Designing a minibinder against a Prevotellaceae GAF domain-containing protein

The target is a GAF domain-containing protein from Prevotellaceae: MDHKTKIEKYKEMIKLVESFTANGGDKVSVMANVTAVMKMTFPETFFWVGFYVVKDNVLLVGPFQGTPACMMIKYGMGVCGTAWERRETLIVPDVELFDGHIACSSLSRSEIVVPVMLDGEVVAEIDIDSTDVASFDETDRTYLEEVAAMVAPYFGQDS

The starting binder is a 64-residue minibinder: NELRERFREIAAEYLAKLREASRESGRPMSDAELKEAIVRAFGVPMRQRGMNDAEELADYVLAN

In silico complex, binder last:
């Protein structure tokens, strides 16, 4: 897929995510539709795409598309736990080079984890695995951080 | 060592993909931007293995 096509697909994806997040609703339903749109947009690259949600000092798997996943991830553990600890997006070009990688699927080769930030804290994460090495770069970071920002307000509605 | 060779191989592949994307965009990435992207992607896994030289890794692959 050339770079222009990738950007146009991301822009179309963003418009759909905006439509799901514009008028409120339940955060689980919103997350579910967002993962569906992401998987539909990049069905080959996004082998596994889902949310992990911070609850009781662990990351719990939320809505996702793909094969079964680890249900719970501890702070600082794996790519997701490290992104939580560091409060920043992690692009992992080869999961075999990441010490402590949690291999929920042996087919995963590269990964991007994007924190969903609310008031300076990680409340959830977008987690995407590819079966190819080096599948994610700064273009993916840019648009996926936009998705994370659109979803973040739904975590302020938990009271 | 074998681990450093693996980092170099994957970083070179990553750089090649960044350069391809950069050529296809309307705003190509500078060498500084390419270096920053490599350091962001490899900094954490290198530090986990006691290696604090992600900038040297980036400089190496940019020079080759």
């Amino acid at each position: 897929m050339d770079h222009k096509t990738k950007i146009e697909k991301y822009k179309e994806m963003i418009k759909l995510v905006e439509s799901f997040t514009a008028n409120g609703g339940d955060k689980v339903s919103v997350m579910a539709n967002v993962t569906a749109v992401m998987k539909m947009t990049f069905p080959e690259t996004f082998f596994w795409v889902g949310f992990y949600v911070v609850k009781d000092n662990v990351l719990l798997v939320g809505p996702f598309q793909g094969t079964p996943a680890c249900m719970m991830i501890k702070y600082g553990m794996g790519v997701c736990g490290t992104a939580w600890e560091r409060r920043e997006t992690l692009i992992v070009p080869d999961v075999e080079l990441f010490d402590g990688h949690i291999a929920c699927s042996s087919l995963s080769r590269s990964e991007i984890v994007v924190p969903v930030m609310l008031d300076g804290e990680v409340v959830a994460e977008i987690d995407i695995d590819s079966t190819d090495v080096a599948s994610f770069d700064e273009t993916d970071r840019t648009y996926l951080e936009e998705v994370a920002a659109m979803v973040a307000p739904y975590f302020g509605q938990d009271s | 060592n074998e681990l450093r060779e693996r980092f170099r191989e994957i970083a070179a592949e990553y750089l090649a993909k960044l350069r391809e994307a950069s050529r296809e965009s309307g705003r190509p990435m500078s060498d500084a931007e390419l270096k920053e992207a490599i350091v962001r992607a490899f900094g954490v896994p290198m530090r986990q293995r006691g290696m604090n030289d992600a900038e040297e890794l980036a400089d190496y692959v940019l020079a080759n």

Every verdict on binding is a prediction from a modeled interface, with structures and outcomes alike computed rather than measured.

What happens when the binder's first helix takes the substitutions I10E and K17E? Predicted affinity decreases sharply, and the mutant has no reliable bound structure. I10 originally rests against target P93, D94, L97 and V133, while K17 hydrogen-bonds to the backbone of target V133 and A134. Glutamate probably suits neither a largely nonpolar patch beside an aspartate nor backbone carbonyls, though either substitution could be responsible. The starting design remains the parent, the best design so far, from which each mutant is made.

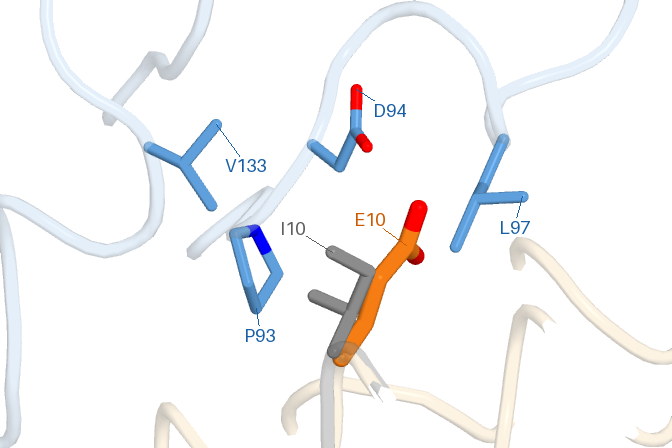
I10E laid onto the parent's pose, with the old side chain gray, the new one orange, and target P93, D94, L97 and V133 blue. Here and below, any dashes link polar atoms that lie close in one sampled model; only those that persist from model to model count as bonds in the text.

How does R27K, in the loop after the first helix, fare? Predicted affinity is about the same. Neither arginine nor lysine makes lasting contact with the target, and the positive charge is preserved, so the interface likely sees little difference. The parent keeps R27.

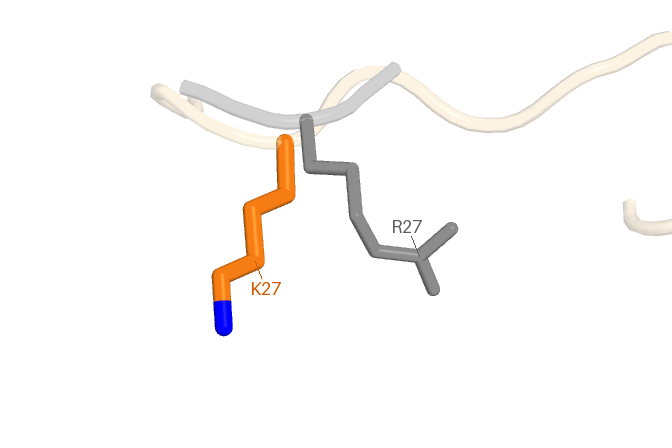
R27K, with no target residue close enough to draw.

What does G26D do in the same loop? It increases predicted affinity. Glycine has no stable contact here, whereas aspartate just reaches target K4. A negative charge near that lysine may be favorable, although so light a contact makes the explanation tentative. This mutant becomes the parent.

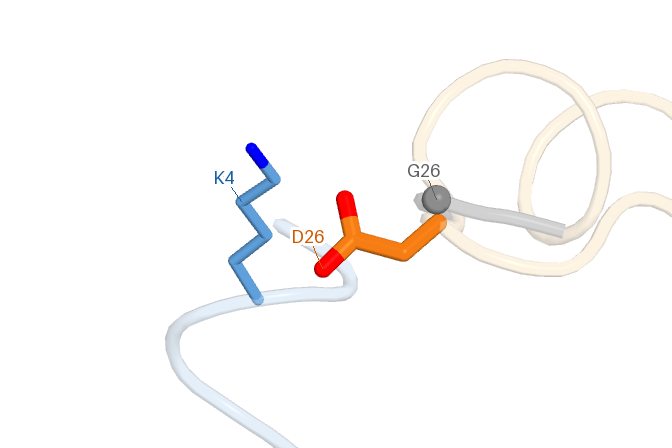
G26D beside target K4.

What is the effect of Y14I in the first helix? There is a large decrease in predicted affinity. The parent's tyrosine lies against target I91, P93, A134 and D137, and with isoleucine the binder cannot be placed with confidence. Isoleucine is hydrophobic, but its short, branched shape probably cannot cover the same surface as a flat ring. Y14 stays.

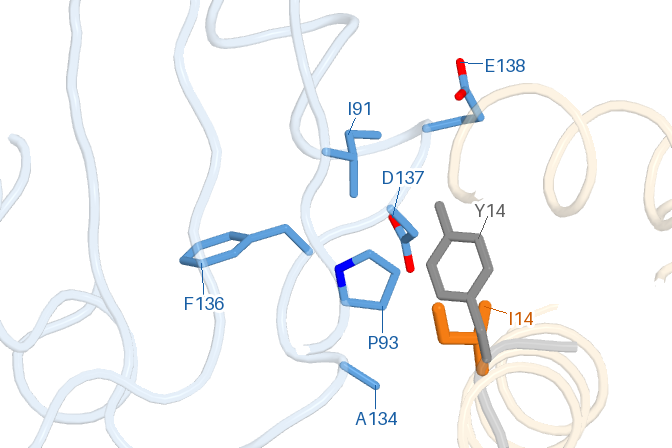
Y14I among target I91, P93, A134, F136, D137 and E138.

And what of Y14Q? Predicted affinity again decreases steeply, with no dependable model of the complex. Glutamine can form hydrogen bonds, as tyrosine can, but has no ring to lay against target P93 and its neighbors. Losses with both a polar and a nonpolar replacement suggest that tyrosine's size and aromatic shape matter. The parent is unchanged.

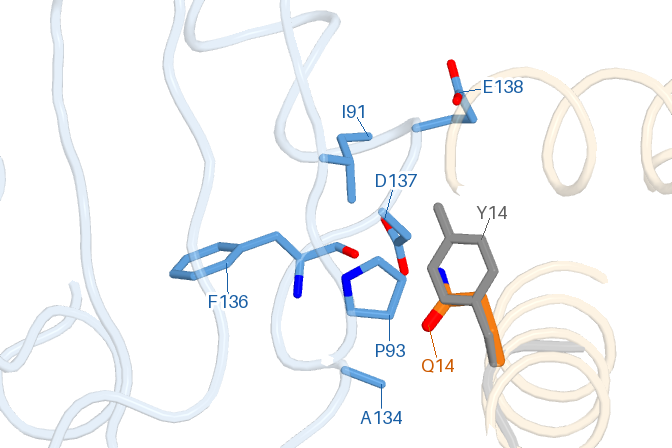
Y14Q laid onto the parent's pose, with target I91, P93, A134, F136, D137 and E138.

What comes of pairing E20Q in the first helix with S30T in the following loop? Predicted affinity increases, and both are carried forward. Neither position holds a target contact before or after, but binder D26 now forms a salt bridge with target K4. Removing a negative charge or adding a branched side chain might help position the loop, though the contacts do not reveal which substitution matters.

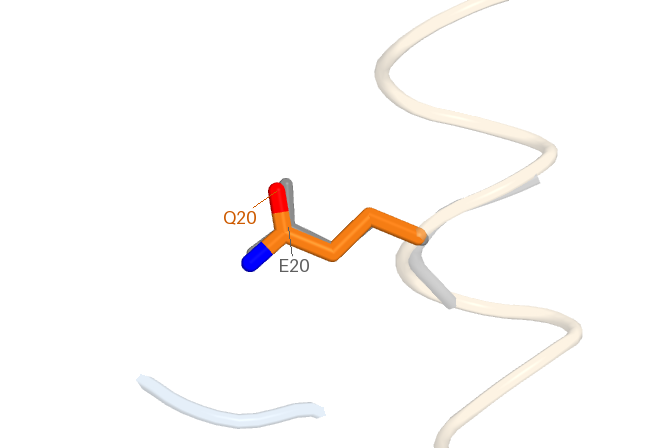
E20Q, with no target residue within drawing range.

How does the second helix respond to F42L? Predicted affinity holds roughly steady. Leucine sits against target P93 just as phenylalanine does, suggesting that this contact needs no aromatic ring. Binder R6 also gains a salt bridge with target E96, without evident net benefit. The parent retains F42.

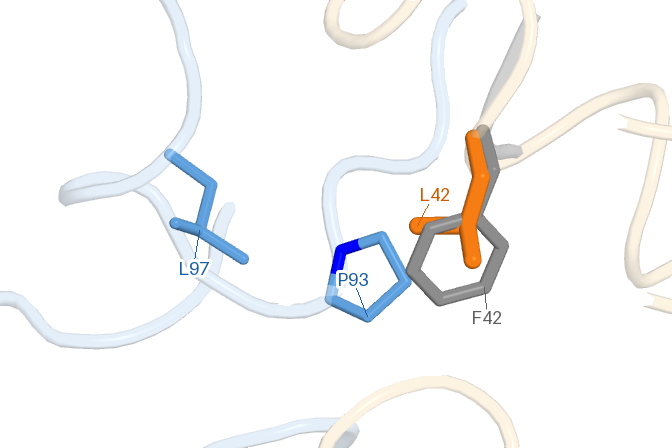
F42L with target P93 and L97.

What about R47A in the second helix together with E56R in the third? The pair leaves predicted affinity essentially unchanged. Alanine removes a positive charge close to target R86, while position 56 stays out of contact. Relieving that repulsion might be expected to help, but binder Y14 also loses its contact with target I91, so the effects may cancel or simply be small. Neither substitution is kept.

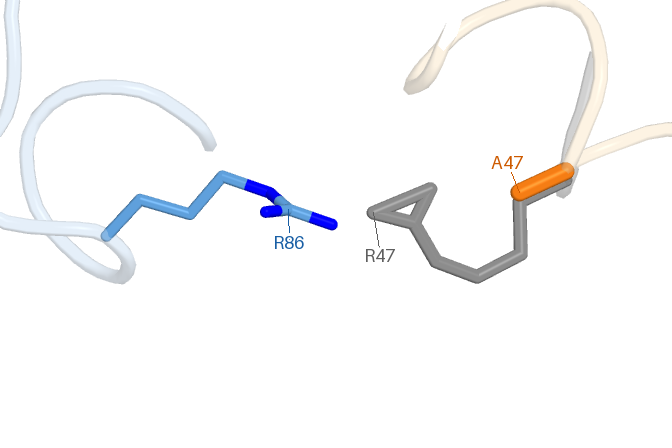
R47A near target R86.

What follows from combining K17Q in the first helix with Q48L in the second? Predicted affinity decreases greatly. Q17 still touches target A134 but lacks lysine's hydrogen bonds to the backbone of V133 and A134. L48 still meets target F98 but gives up D99, including a backbone hydrogen bond. A new bond from binder R49 to the backbone of target E96 does not compensate. The lost hydrogen bonds are a plausible cause, though the two sites cannot be separated. The parent stands.

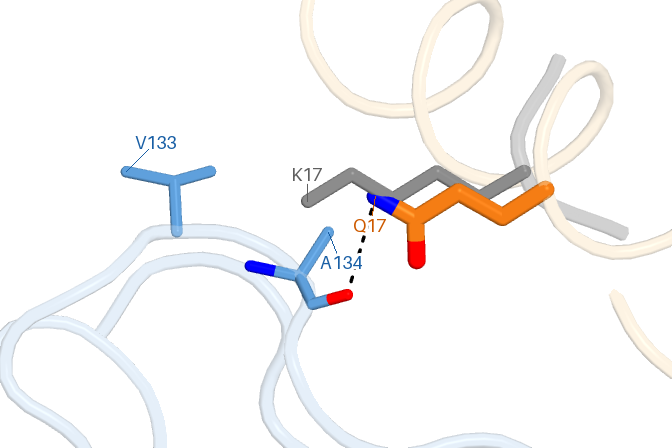
K17Q with target V133 and A134.

Where does A41I, in the second helix, lead? It brings a steep decrease in predicted affinity, and no convincing binding arrangement emerges. The parent's alanine lies directly against target P93. Its methyl group probably fills the available room, so that isoleucine would push the surfaces apart. A41 is retained.

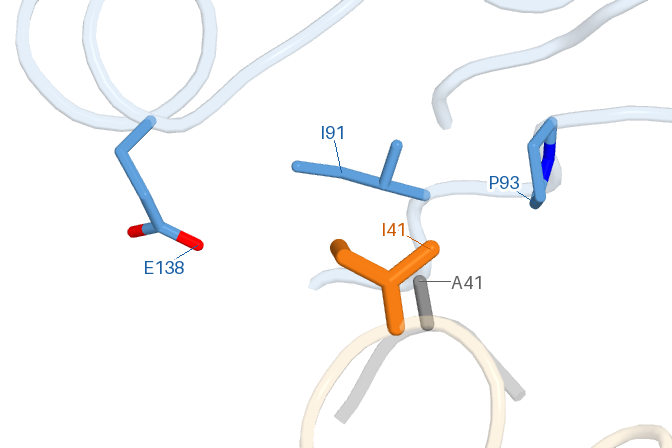
A41I with target I91, P93 and E138.

How do K17Q and A21F behave together in the first helix? Predicted affinity decreases sharply, leaving the binder's placement uncertain. In the parent, A21 nestles against target H3, and K17 bonds to the target backbone. Phenylalanine may be too bulky, and glutamine may again forfeit those bonds. Both mutants carrying K17Q lose heavily, but neither isolates it. The pair is discarded.

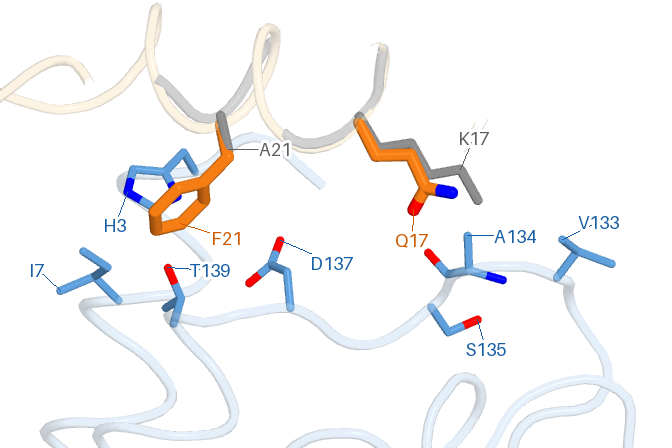
K17Q and A21F laid onto the parent's pose, with target residues including H3, V133 and A134.

What do I10M and E13V bring to the same helix? Predicted affinity increases, making this mutant the parent. Methionine keeps isoleucine's contacts with target P93, D94, L97 and V133, and its flexible chain may fit them more closely. E13 only grazes target V133, while valine brushes both V133 and A134, replacing a charge with a nonpolar group beside nonpolar residues. The gain could come from either substitution or both.

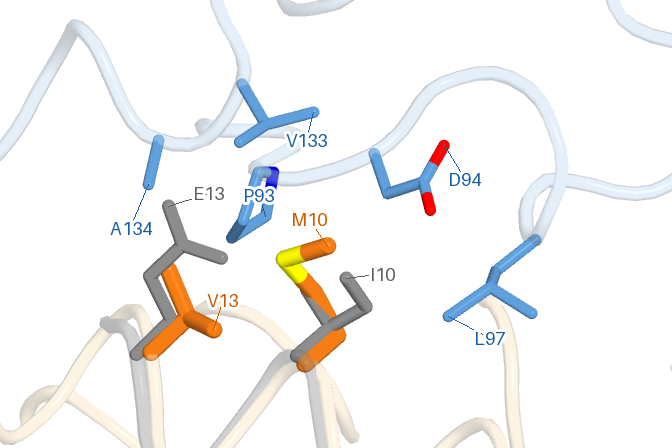
I10M and E13V with target P93, D94, L97, V133 and A134.

What results when E5R in the first helix joins R27K in the loop? Predicted affinity scarcely moves. Neither position engages the target in parent or mutant, which probably explains why even a charge reversal is tolerated. The parent stays as it is.

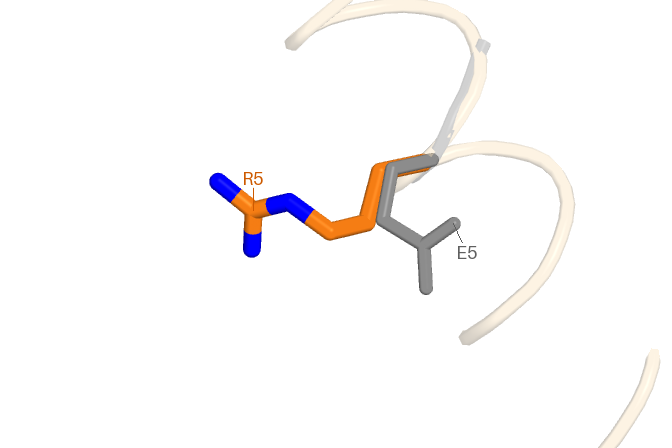
E5R, with no target residue near enough to show.

What if R27K is paired instead with E36R in the second helix? There is no appreciable change in predicted affinity. Old and new side chains alike lack persistent target contacts, so the added positive charge seems to find no partner. Neither substitution is adopted.

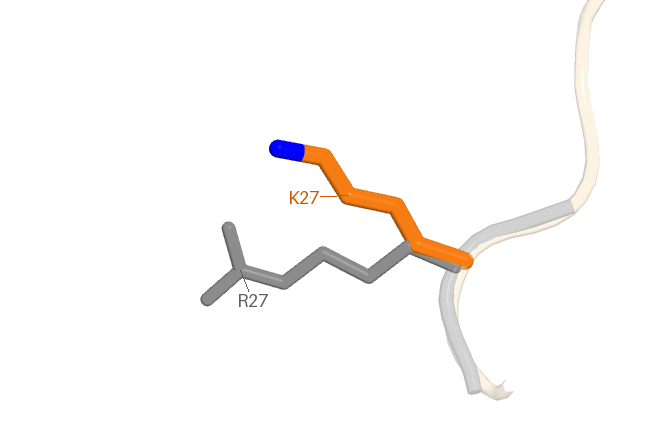
R27K, with no target residue close enough to appear.

How does the binder fare with S25H in the loop and F42V in the second helix? A large decrease in predicted affinity follows, and both are dropped. Histidine makes fuller contact with target H3 than serine does, but valine no longer reaches target P93, and binder M10 loses target V133. Since leucine is tolerated at position 42, valine may be too short or less suited to a helix. Histidine could also contribute by shifting the binder.

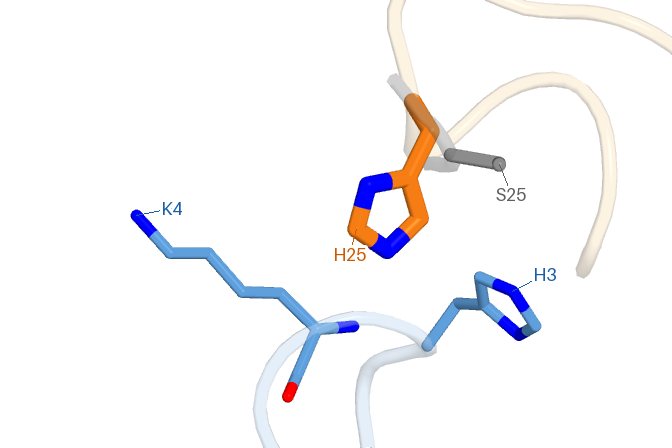
S25H beside target H3 and K4.

What is the outcome of Q48G in the second helix with N52D in the loop beyond it? Predicted affinity decreases, so the parent is kept. Glycine loses glutamine's contact with target F98 and its hydrogen bond to the backbone of D99, which it now only skims. Position 52 remains out of contact, and binder R49 gains a bond to the backbone of target E96. Losing the glutamine is the likelier cause, and glycine may also loosen the helix, but N52D is not ruled out.

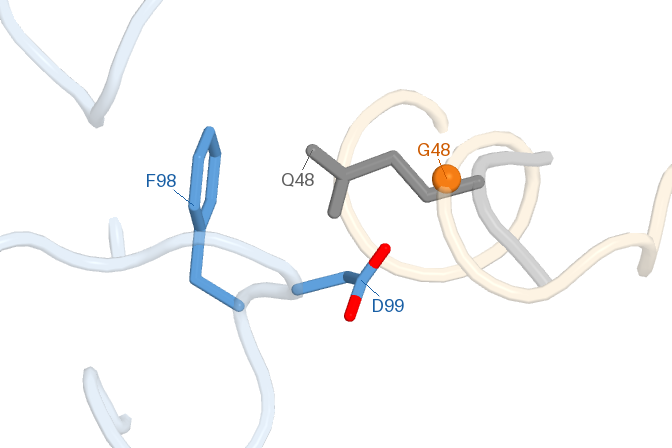
Q48G with target F98 and D99.

The best design overall carries I10M, E13V, E20Q, G26D and S30T, and its predicted affinity is greatly increased over the start: NELRERFREMAAVYLAKLRQASRESDRPMTDAELKEAIVRAFGVPMRQRGMNDAEELADYVLAN

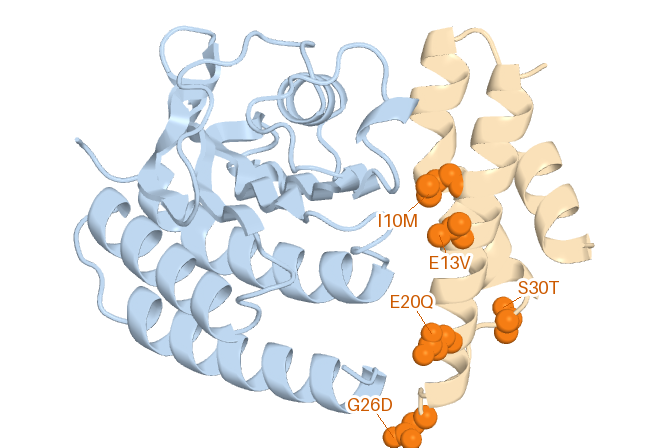
The final complex, with the target pale blue, the binder pale orange, and side chains that differ from the start as orange spheres.

The predictions favor a binder whose first two helices fit closely around target P93 and the nearby L97, V133 and A134. On the binder, that means a nonpolar side chain such as methionine at position 10, tyrosine at 14, a small alanine at 41, and phenylalanine or leucine at 42, with valine at 13 accompanying the methionine. Binder R6 and F7 against target L97, binder V44 and P45 against target F98, and the salt bridge from binder R40 to target E138 extend the modeled interface, though none is tested by substitution.

Around this core, the predictions favor keeping binder K17 and Q48, which hydrogen-bond to the target backbone at V133 and D99, and placing aspartate at 26 near target K4, together with the pair Q20 and T30. They argue against replacing Y14 with isoleucine or glutamine and against bulk at 41. Less certainly, because the evidence comes from paired substitutions, they disfavor negative charge at 10 and 17, a large ring at 21, and a short side chain at 42. The charge reversals tried away from the interface bring no predicted gain.